# Reading a nanobody interface with a cyclic nucleotide-binding protein

The target is a cyclic nucleotide-binding protein from Methylobacillus sp. MM3, possibly just one domain of it. The site spans helix, strand and loop surfaces.

Target: MYGDLNKLGPAENYMDEIYEIIHQIRLFDDFGMDEIKVLCHYLRCYAAPRHYPLLKEGDRGDFMVLILTGSAEVRVNIPGLGNEKIAELLPGSTVGETSMIDGEPRFITCIATAPTDFAVLSRDSLNQILMQAPRLGNKLLLTLLQLLSARLREAYNPVQTAVV

Starting nanobody: QVQLVETGGGLVQAGGSLRLSCVASGGTSSIKAMGWFRQAPGKERDFVAGIILGDGSTYYQDSVKGRFTISRDNAKNTVYLQMNSLKPEDTAVYYCKATKGELPFGERPGDVWGRGTLVTVSS

Modelled complex:
């Protein structure tokens, strides 16, 4: 996993910064320092240069990404239009949670648009959280459900779904 | 209030070397990492090299690995960038950055920046 990137090591080394980043996003603002400390045990951090593909459409992947610093963009191939940007990701943004949960291939490509530090949560690590810290695991699952619910509502909005 | 001053820029022939210095002053005890970024004419400011002040771990953009070396002198609150085998593509304004975070690559609110020092590499 990301064998060609700078490995920043375990997320515990960056716990205070991760806490600040997570607390500035609406869906994660109720996580306390104790909960972040446990979560960081299950996270690994990496650094990617500008233009690095964090996720590639069609690849199998059982992990999600949390942007810590820098930025990324989400792109899809649209028949007739080519490769199109559909979203920008900033610190606190997540991506790849769908494939982590359901095991299906990535349906988007995510590319760093600046030098970017990010954290990775694997499906195996999520399963370990659910077993070893079930209150945190339940809270994390509810947060992911709220995120996916919000994205689903955006997809049903005629203005937002009226792409091409 | 942390302030950063870069020195050592100038004009150099391709293949030459320069050493940049960044002196930090003010409330420097809260700084956990420092680094160098550069901005070529018409381009975005981009990462060059970073160093974590606590353990000395260093990180480089791929295009400068093996040619540039970041180092520190904690007693002088100074970070250096030794630039060897310079190419015309290295022409840019070089900025020093300091952060309270230990994640050195990405930019974030609250980072402190110097004014920059111009490096011009002629062919």
């Amino acid at each position: 996993m990301y064998g060609d990137l700078n490995k920043l090591g375990p997320a515990e080394n960056y716990m205070d910064e991760i806490y600040e980043i997570i607390h500035q996003i609406r869906l994660f603002d109720d996580f306390g320092m104790d909960e972040i400390k446990v979560l960081c045990h299950y996270l690994r951090c990496y650094a990617a240069p500008r233009h690095y593909p964090l996720l590639k459409e069609g690849d199998r992947g059982d992990f999600m990404v949390l942007i810590l610093t820098g930025s990324a963009e989400v792109r899809v191939n649209i028949p007739g239009l080519g490769n199109e940007k559909i979203a920008e990701l900033l610190p606190g943004s997540t991506v790849g949670e769908t494939s982590m949960i359901d095991g299906e291939p990535r349906f988007i490509t995510c590319i760093a648009t600046a030098p970017t530090d990010f954290a990775v949560l694997s499906r195996d690590s999520l399963n370990q959280i659910l077993m070893q810290a079930p209150r945190l695991g339940n809270k994390l699952l509810l947060t992911l459900l709220q995120l996916l619910s919000a994205r689903l509502r955006e997809a049903y909005n005629p203005v937002q779904t009226a792409v091409v | 209030q942390v302030q950063l001053v870069e020195t050592g820029g100038g004009l150099v022939q391709a293949g030459g070397s320069l050493r940049l210095s960044c002196v930090a002053s003010g409330g420097t005890s809260s700084i956990k990492a420092m680094g160098w970024f550069r901005q070529a004419p018409g381009k975005e400011r981009d990462f060059v090299a970073g160093i974590i002040l606590g353990d000395g771990s260093t990180y480089y953009q791929d295009s400068v690995k093996g040619r540039f070396t970041i180092s520190r002198d904690n007693a002088k609150n100074t970070v250096y960038l030794q630039m060897n085998s310079l190419k015309p593509e290295d022409t840019a304004v070089y900025y020093c950055k300091a952060t309270k975070g230990e994640l050195p690559f990405g930019e974030r609110p609250g980072d402190v920046w110097g004014r920059g020092t111009l490096v011009t590499v002629s062919s």

All structures and binding effects here are predicted and could be mistaken. Numbering is sequential along each chain, with no antibody scheme, and residues are the nanobody's unless marked as the target's.

The CDR3 loop runs from a target helix bearing Y14 and E17 to a target strand bearing D117. CDR2 meets target N6 and L8, while the framework meets target R50 and P115. Each mutant is built from and compared with the reference, the best design so far.

## CDR3 beside the target helix

Q: G101 grazes target E17. L103 packs against target Y14, E17, L68, T69 and D117, and R108 salt-bridges to that E17 and touches T69. Do G101->M, L103->Y and R108->K together favour or disfavour complex formation?

A: Strongly disfavoured in the prediction, with no reliable binding pose. Tyrosine may crowd the leucine's niche, but no single mutation can be blamed.

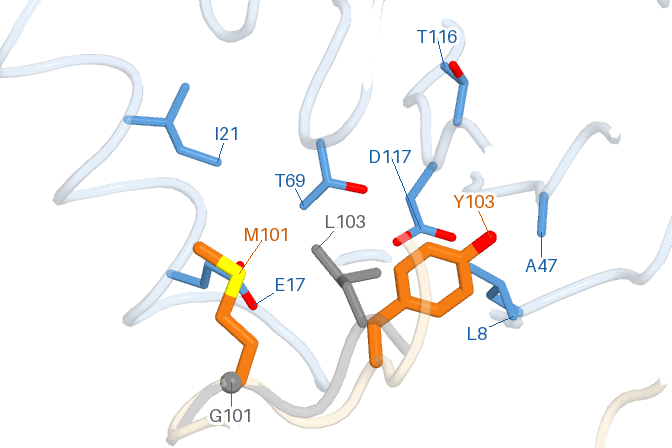
L103->Y and G101->M overlaid on the reference pose near target E17, T69 and D117, with old side chains gray, new ones orange and target residues blue. Only one of the repeated predictions is pictured each time, with dashes for its possible hydrogen bonds; the description keeps to bonds found in a majority of the models.

Q: E107 only brushes target T69 and G70. Is E107->Y enhancing, neutral or detrimental for affinity?

A: Predicted to be highly detrimental, with no convincing pose. Such light contacts do not explain this; a bulky ring may disturb the loop's shape.

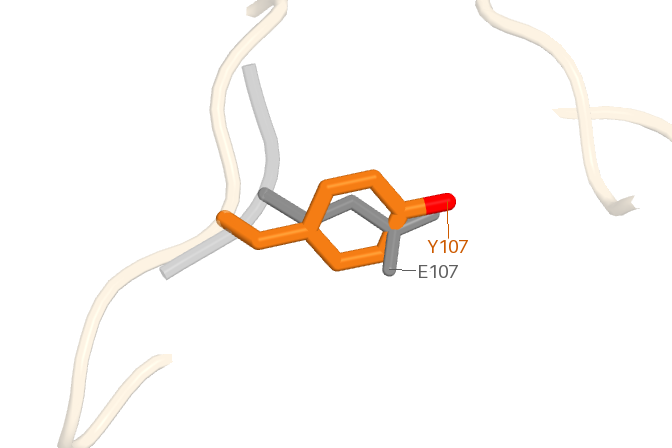
E107->Y overlaid on the reference pose, with no target residue near enough to draw.

Q: E102 rests against target Y14. Which binds more tightly, the E102->K mutant or the reference?

A: The mutant, by prediction, so it becomes the reference. K102 keeps the Y14 contact, and the backbones at 102 and 103 now hydrogen-bond to target E17. Replacing a negative charge with a positive one probably suits this acidic neighbour.

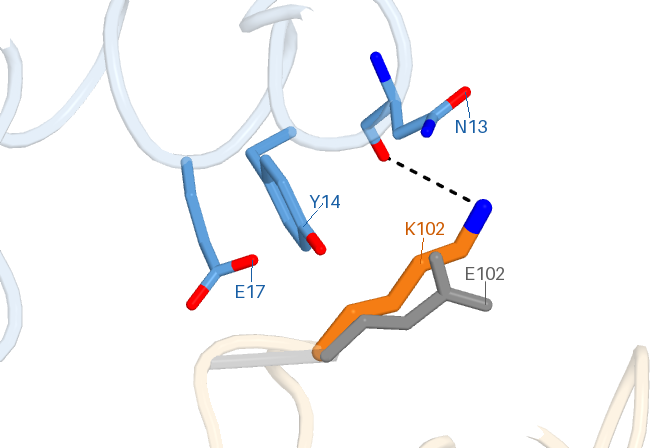
E102->K with target N13, Y14 and E17.

## The middle of CDR3 and its neighbours

Q: P104 packs against target L8. Does P104->H favour or disfavour complex formation?

A: The model strongly disfavours it and finds no dependable pose. A rigid, polar aromatic ring may fit poorly beside the target's leucine.

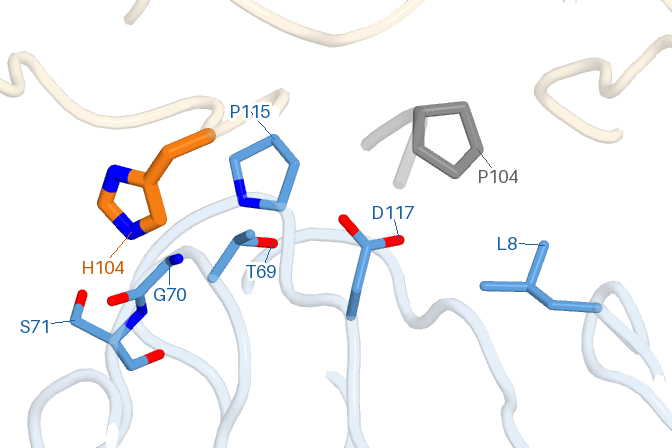
P104->H overlaid on the reference pose near target L8, P115 and D117.

Q: L103 nestles among target Y14, E17, L68, T69 and D117. Is L103->I enhancing, neutral or detrimental?

A: Highly detrimental to predicted affinity, leaving the pose uncertain. Isoleucine is the same size but branches next to the backbone, so shape probably matters as well as hydrophobicity.

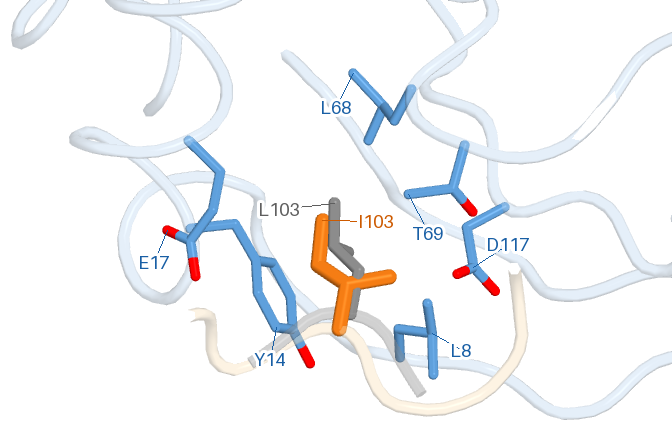
L103->I with target Y14, E17, L68, T69 and D117.

Q: Y59 touches target L8, the G106 backbone hydrogen-bonds to target T69 and D117, and E107 skims target T69, G70 and P115. Which binds more tightly, the reference or a mutant with Y59->H, G106->K and E107->L?

A: The reference, by a wide predicted margin; the mutant has no credible pose. Lysine may not fit where the backbone approaches the target so closely, though the other mutations could contribute.

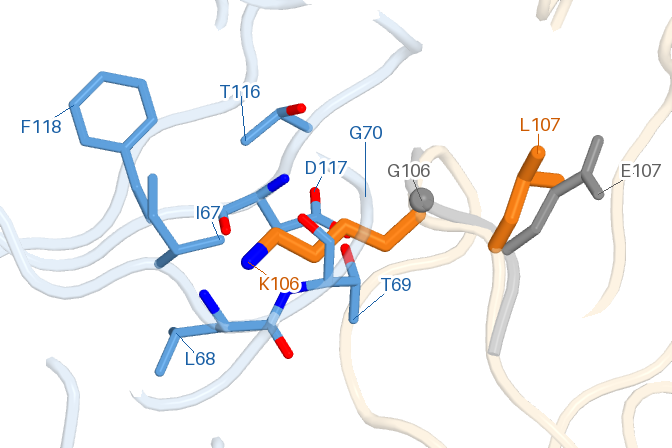
G106->K and E107->L overlaid on the reference pose near target T69, G70 and D117.

Q: R108 forms a salt bridge with target E17. Is complex formation favoured or disfavoured by R108->Y?

A: Heavily disfavoured in the model, with no clear pose. Tyrosine lacks the positive charge that likely complements this acidic helix.

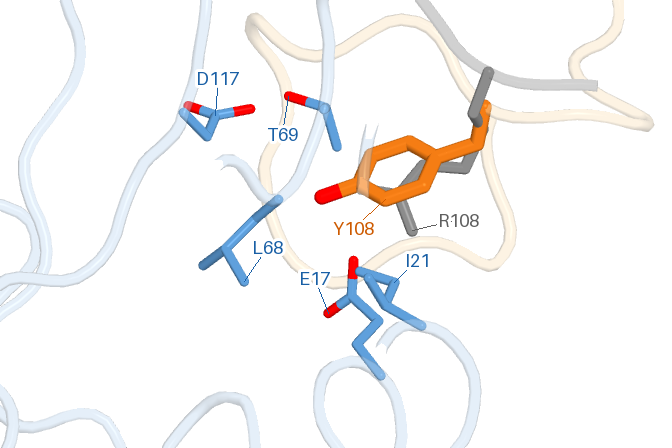
R108->Y overlaid on the reference pose near target E17, I21 and T69.

Q: G101 lightly touches target E17, P104 packs against target L8, and E107 grazes target T69, G70 and P115. Are G101->E, P104->V and E107->P jointly enhancing, neutral or detrimental?

A: Severely detrimental, as computed, and the pose is unresolved. Glutamate could repel target E17, and relocating a proline could reshape the loop, but these effects are not separated.

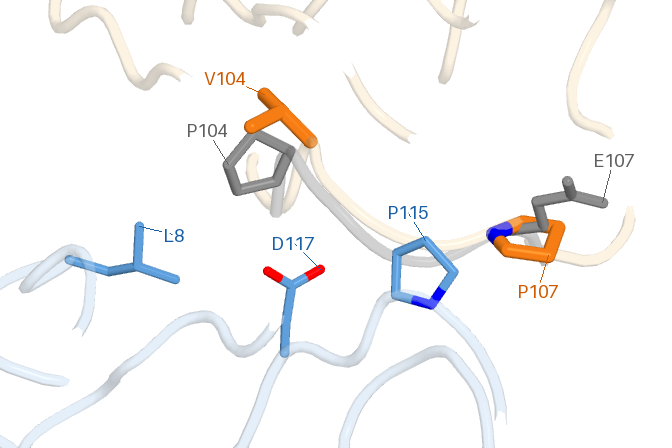
E107->P and P104->V overlaid on the reference pose near target L8, P115 and D117.

## CDR3 along the target strand

Q: F105 packs against target N6, A47, A48 and P115, its backbone bonding to target D117. G101 brushes target E17, with which R108 pairs. Which binds more tightly, the reference or a mutant with G101->N, F105->K and R108->K?

A: The reference is expected to bind far better, and the mutant finds no reliable pose. Losing the ring's packing is one plausible cause among these mutations.

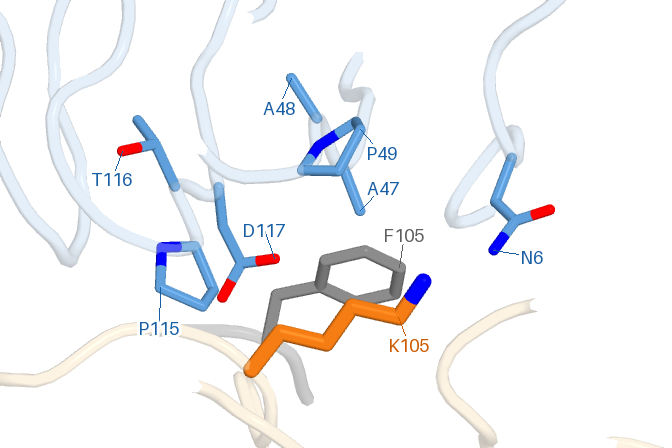
F105->K with target N6, A47, P115 and D117.

Q: The G106 backbone hydrogen-bonds to target T69 and D117. Does G106->S favour or disfavour complex formation?

A: Strongly disfavoured by prediction, with no trustworthy pose. Even serine is small, which suggests either very little room or a backbone conformation that needs glycine.

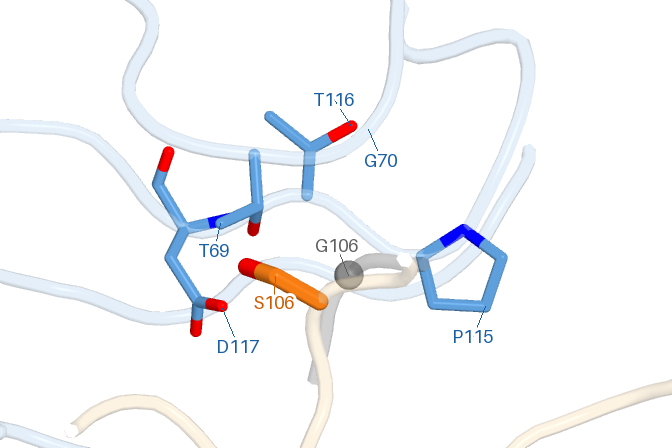
G106->S overlaid on the reference pose near target T69, G70 and D117.

Q: S57 has no lasting target contact. F105 lies against target N6, A47, A48 and P115 and bonds to target D117 through its backbone, while E107 skims target T69, G70 and P115. Are S57->T, F105->H and E107->G jointly enhancing, neutral or detrimental?

A: Enhancing in the prediction, and all three carry forward. H105 packs against target A47, P115 and D117, keeps the backbone bond, and adds hydrogen bonds to target D117 and the target T116 backbone. T57 and G107 make no persistent contact. P104 now touches target D117, G106 loses its hydrogen bonds, and R108 switches from target E17 to E20. A ring that also hydrogen-bonds may suit this spot, but the credit cannot be assigned to one mutation.

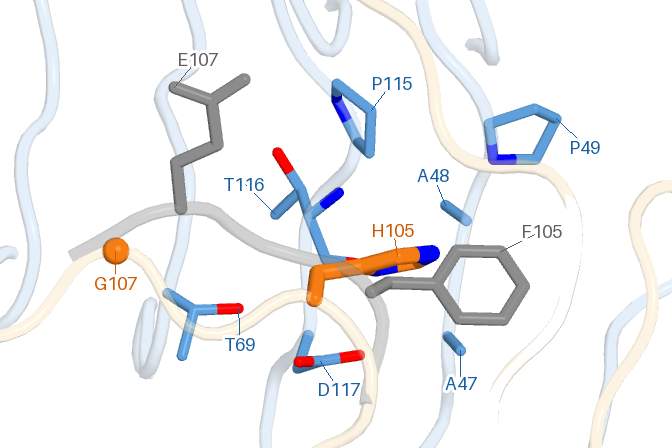
F105->H and E107->G with target A47, P115, T116 and D117.

Q: P104 now packs against target L8 and D117. Which binds more tightly, the P104->M mutant or the reference?

A: The mutant is predicted to, and becomes the reference. M104 trades that packing for a backbone hydrogen bond to target D117. G106 regains its bond to target T69, G107 bonds backbone to backbone with target G70, and R108 returns to target E17. Meanwhile L103 leaves target T69, and H105 leaves target P115 and T116. Removing proline frees a backbone NH, but histidine also offered that in the earlier loop, so methionine's flexibility or its new neighbours probably matter too.

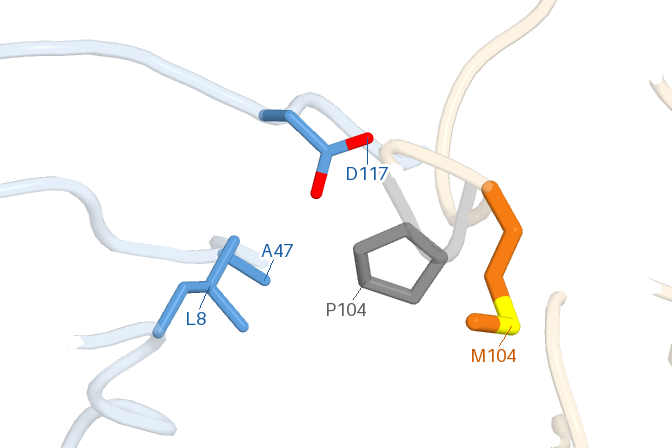
P104->M with target L8, A47 and D117.

## The CDR3 turn and its flanks

Q: The G106 backbone now bonds only to target T69. Is complex formation favoured or disfavoured by G106->F?

A: Greatly disfavoured in the model, with no settled pose. A position that rejected serine probably has no room for a ring.

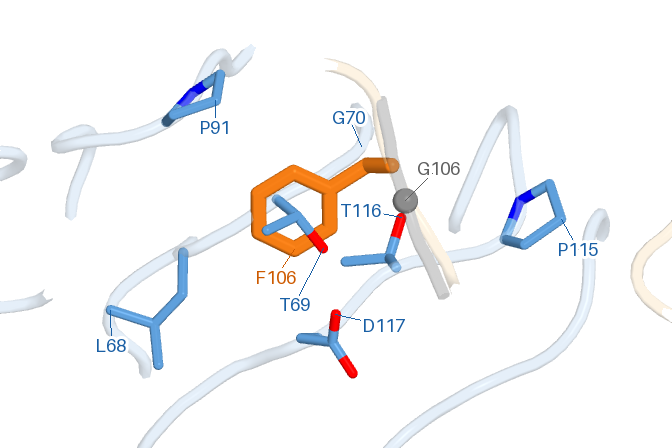
G106->F overlaid on the reference pose near target T69, G70 and P115.

Q: K102 touches target Y14 and bonds to target E17 through its backbone. H105 packs against target A47 and hydrogen-bonds to target D117, and G107 bonds to the target G70 backbone. Are K102->F, H105->F and G107->N jointly enhancing, neutral or detrimental?

A: Highly detrimental to computed affinity, with no convincing pose. A positive charge, a hydrogen-bonding ring and glycine's flexibility vanish together, and any could matter.

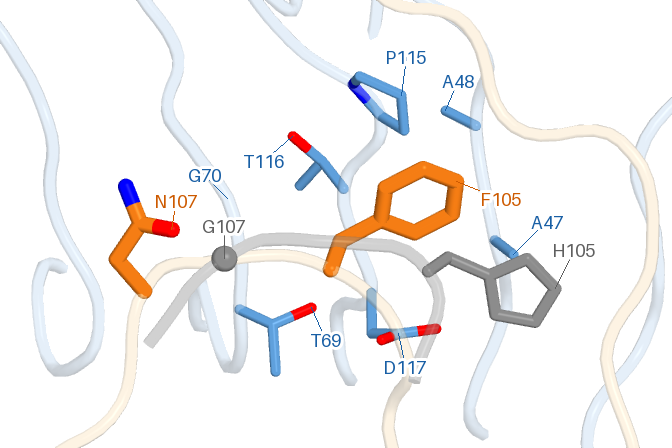
H105->F and G107->N overlaid on the reference pose near target A47, G70 and D117.

Q: G106 holds target T69 through its backbone. Which binds more tightly, the G106->T mutant or the reference?

A: The reference, by a large predicted margin; the mutant cannot be placed reliably. Branched threonine reinforces the inference that this turn needs glycine.

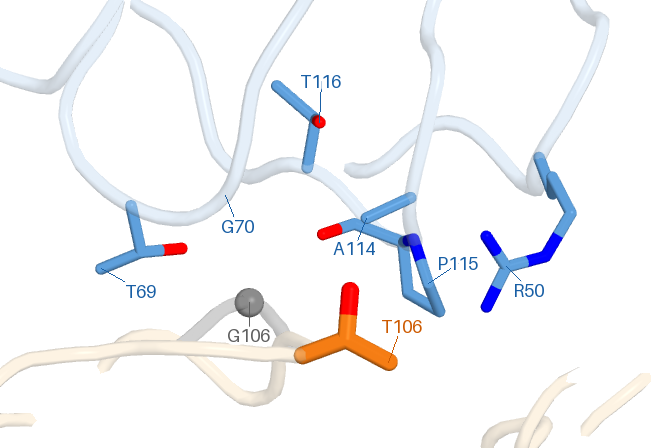
G106->T overlaid on the reference pose near target T69, G70 and P115.

Q: L103 now packs against target Y14, E17, L68 and D117, its backbone bonding to that E17. In this loop, does L103->I favour or disfavour complex formation?

A: Again strongly disfavoured in the prediction, although a pose survives. I103 keeps most contacts but exchanges target L68 for T69. Y59 loses target L8, and M104 loses its bond to target D117. The altered branching may shift the whole loop.

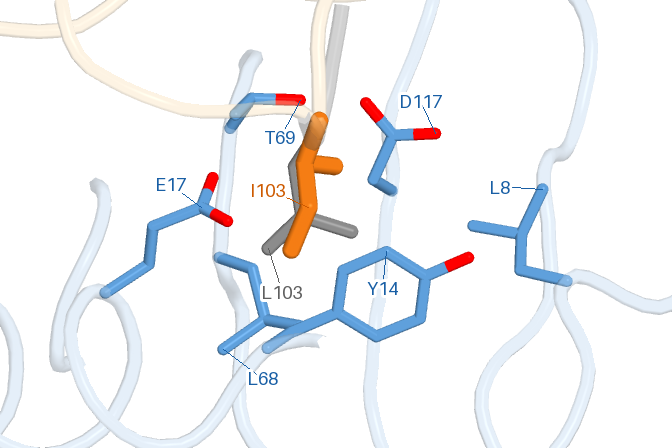
L103->I with target Y14, E17, L68, T69 and D117.

## CDR2

Q: I52 has no sustained target contact. Is I52->L enhancing, neutral or detrimental?

A: Neutral, as modelled, so the reference stays. L52 also makes no steady contact, which probably explains why swapping isomers matters so little here.

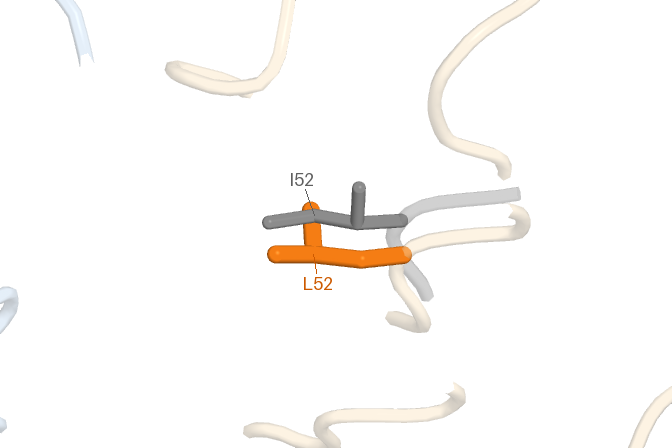
I52->L, with no target residue near enough to draw.

## What the target wants from a binder

The best design carries S57->T, E102->K, P104->M, F105->H and E107->G. It has a confidently modelled interface and is predicted to bind far better than the starting nanobody.

Final nanobody: QVQLVETGGGLVQAGGSLRLSCVASGGTSSIKAMGWFRQAPGKERDFVAGIILGDGTTYYQDSVKGRFTISRDNAKNTVYLQMNSLKPEDTAVYYCKATKGKLMHGGRPGDVWGRGTLVTVSS

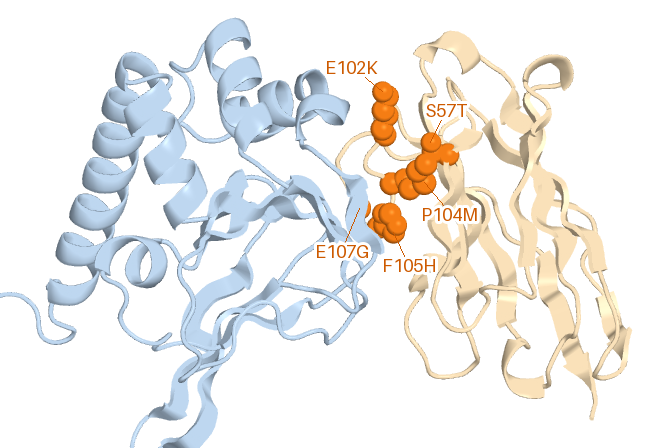
The final complex, with the target pale blue, the nanobody pale orange and side chains that differ from the start as orange spheres.

The predictions favour positive side chains, K102 and R108, beside target Y14 and E17, with leucine at 103 reaching target L68. Around target D117 they favour flexible M104, bonding through its backbone, and the polar ring of H105, although histidine was never tested alone. Glycines at 106 and 107 lay their backbones against target T69 and G70, with firmer evidence for G106.

Outside CDR3, Y59 packs against target L8, F47 against target P115, and E44, R45 and D46 engage target R50. None was mutated alone, so their importance is untested.

The predictions argue against any side chain at 106, bulk at 107, isoleucine at 103, histidine at 104 and losing the positive charge at 108.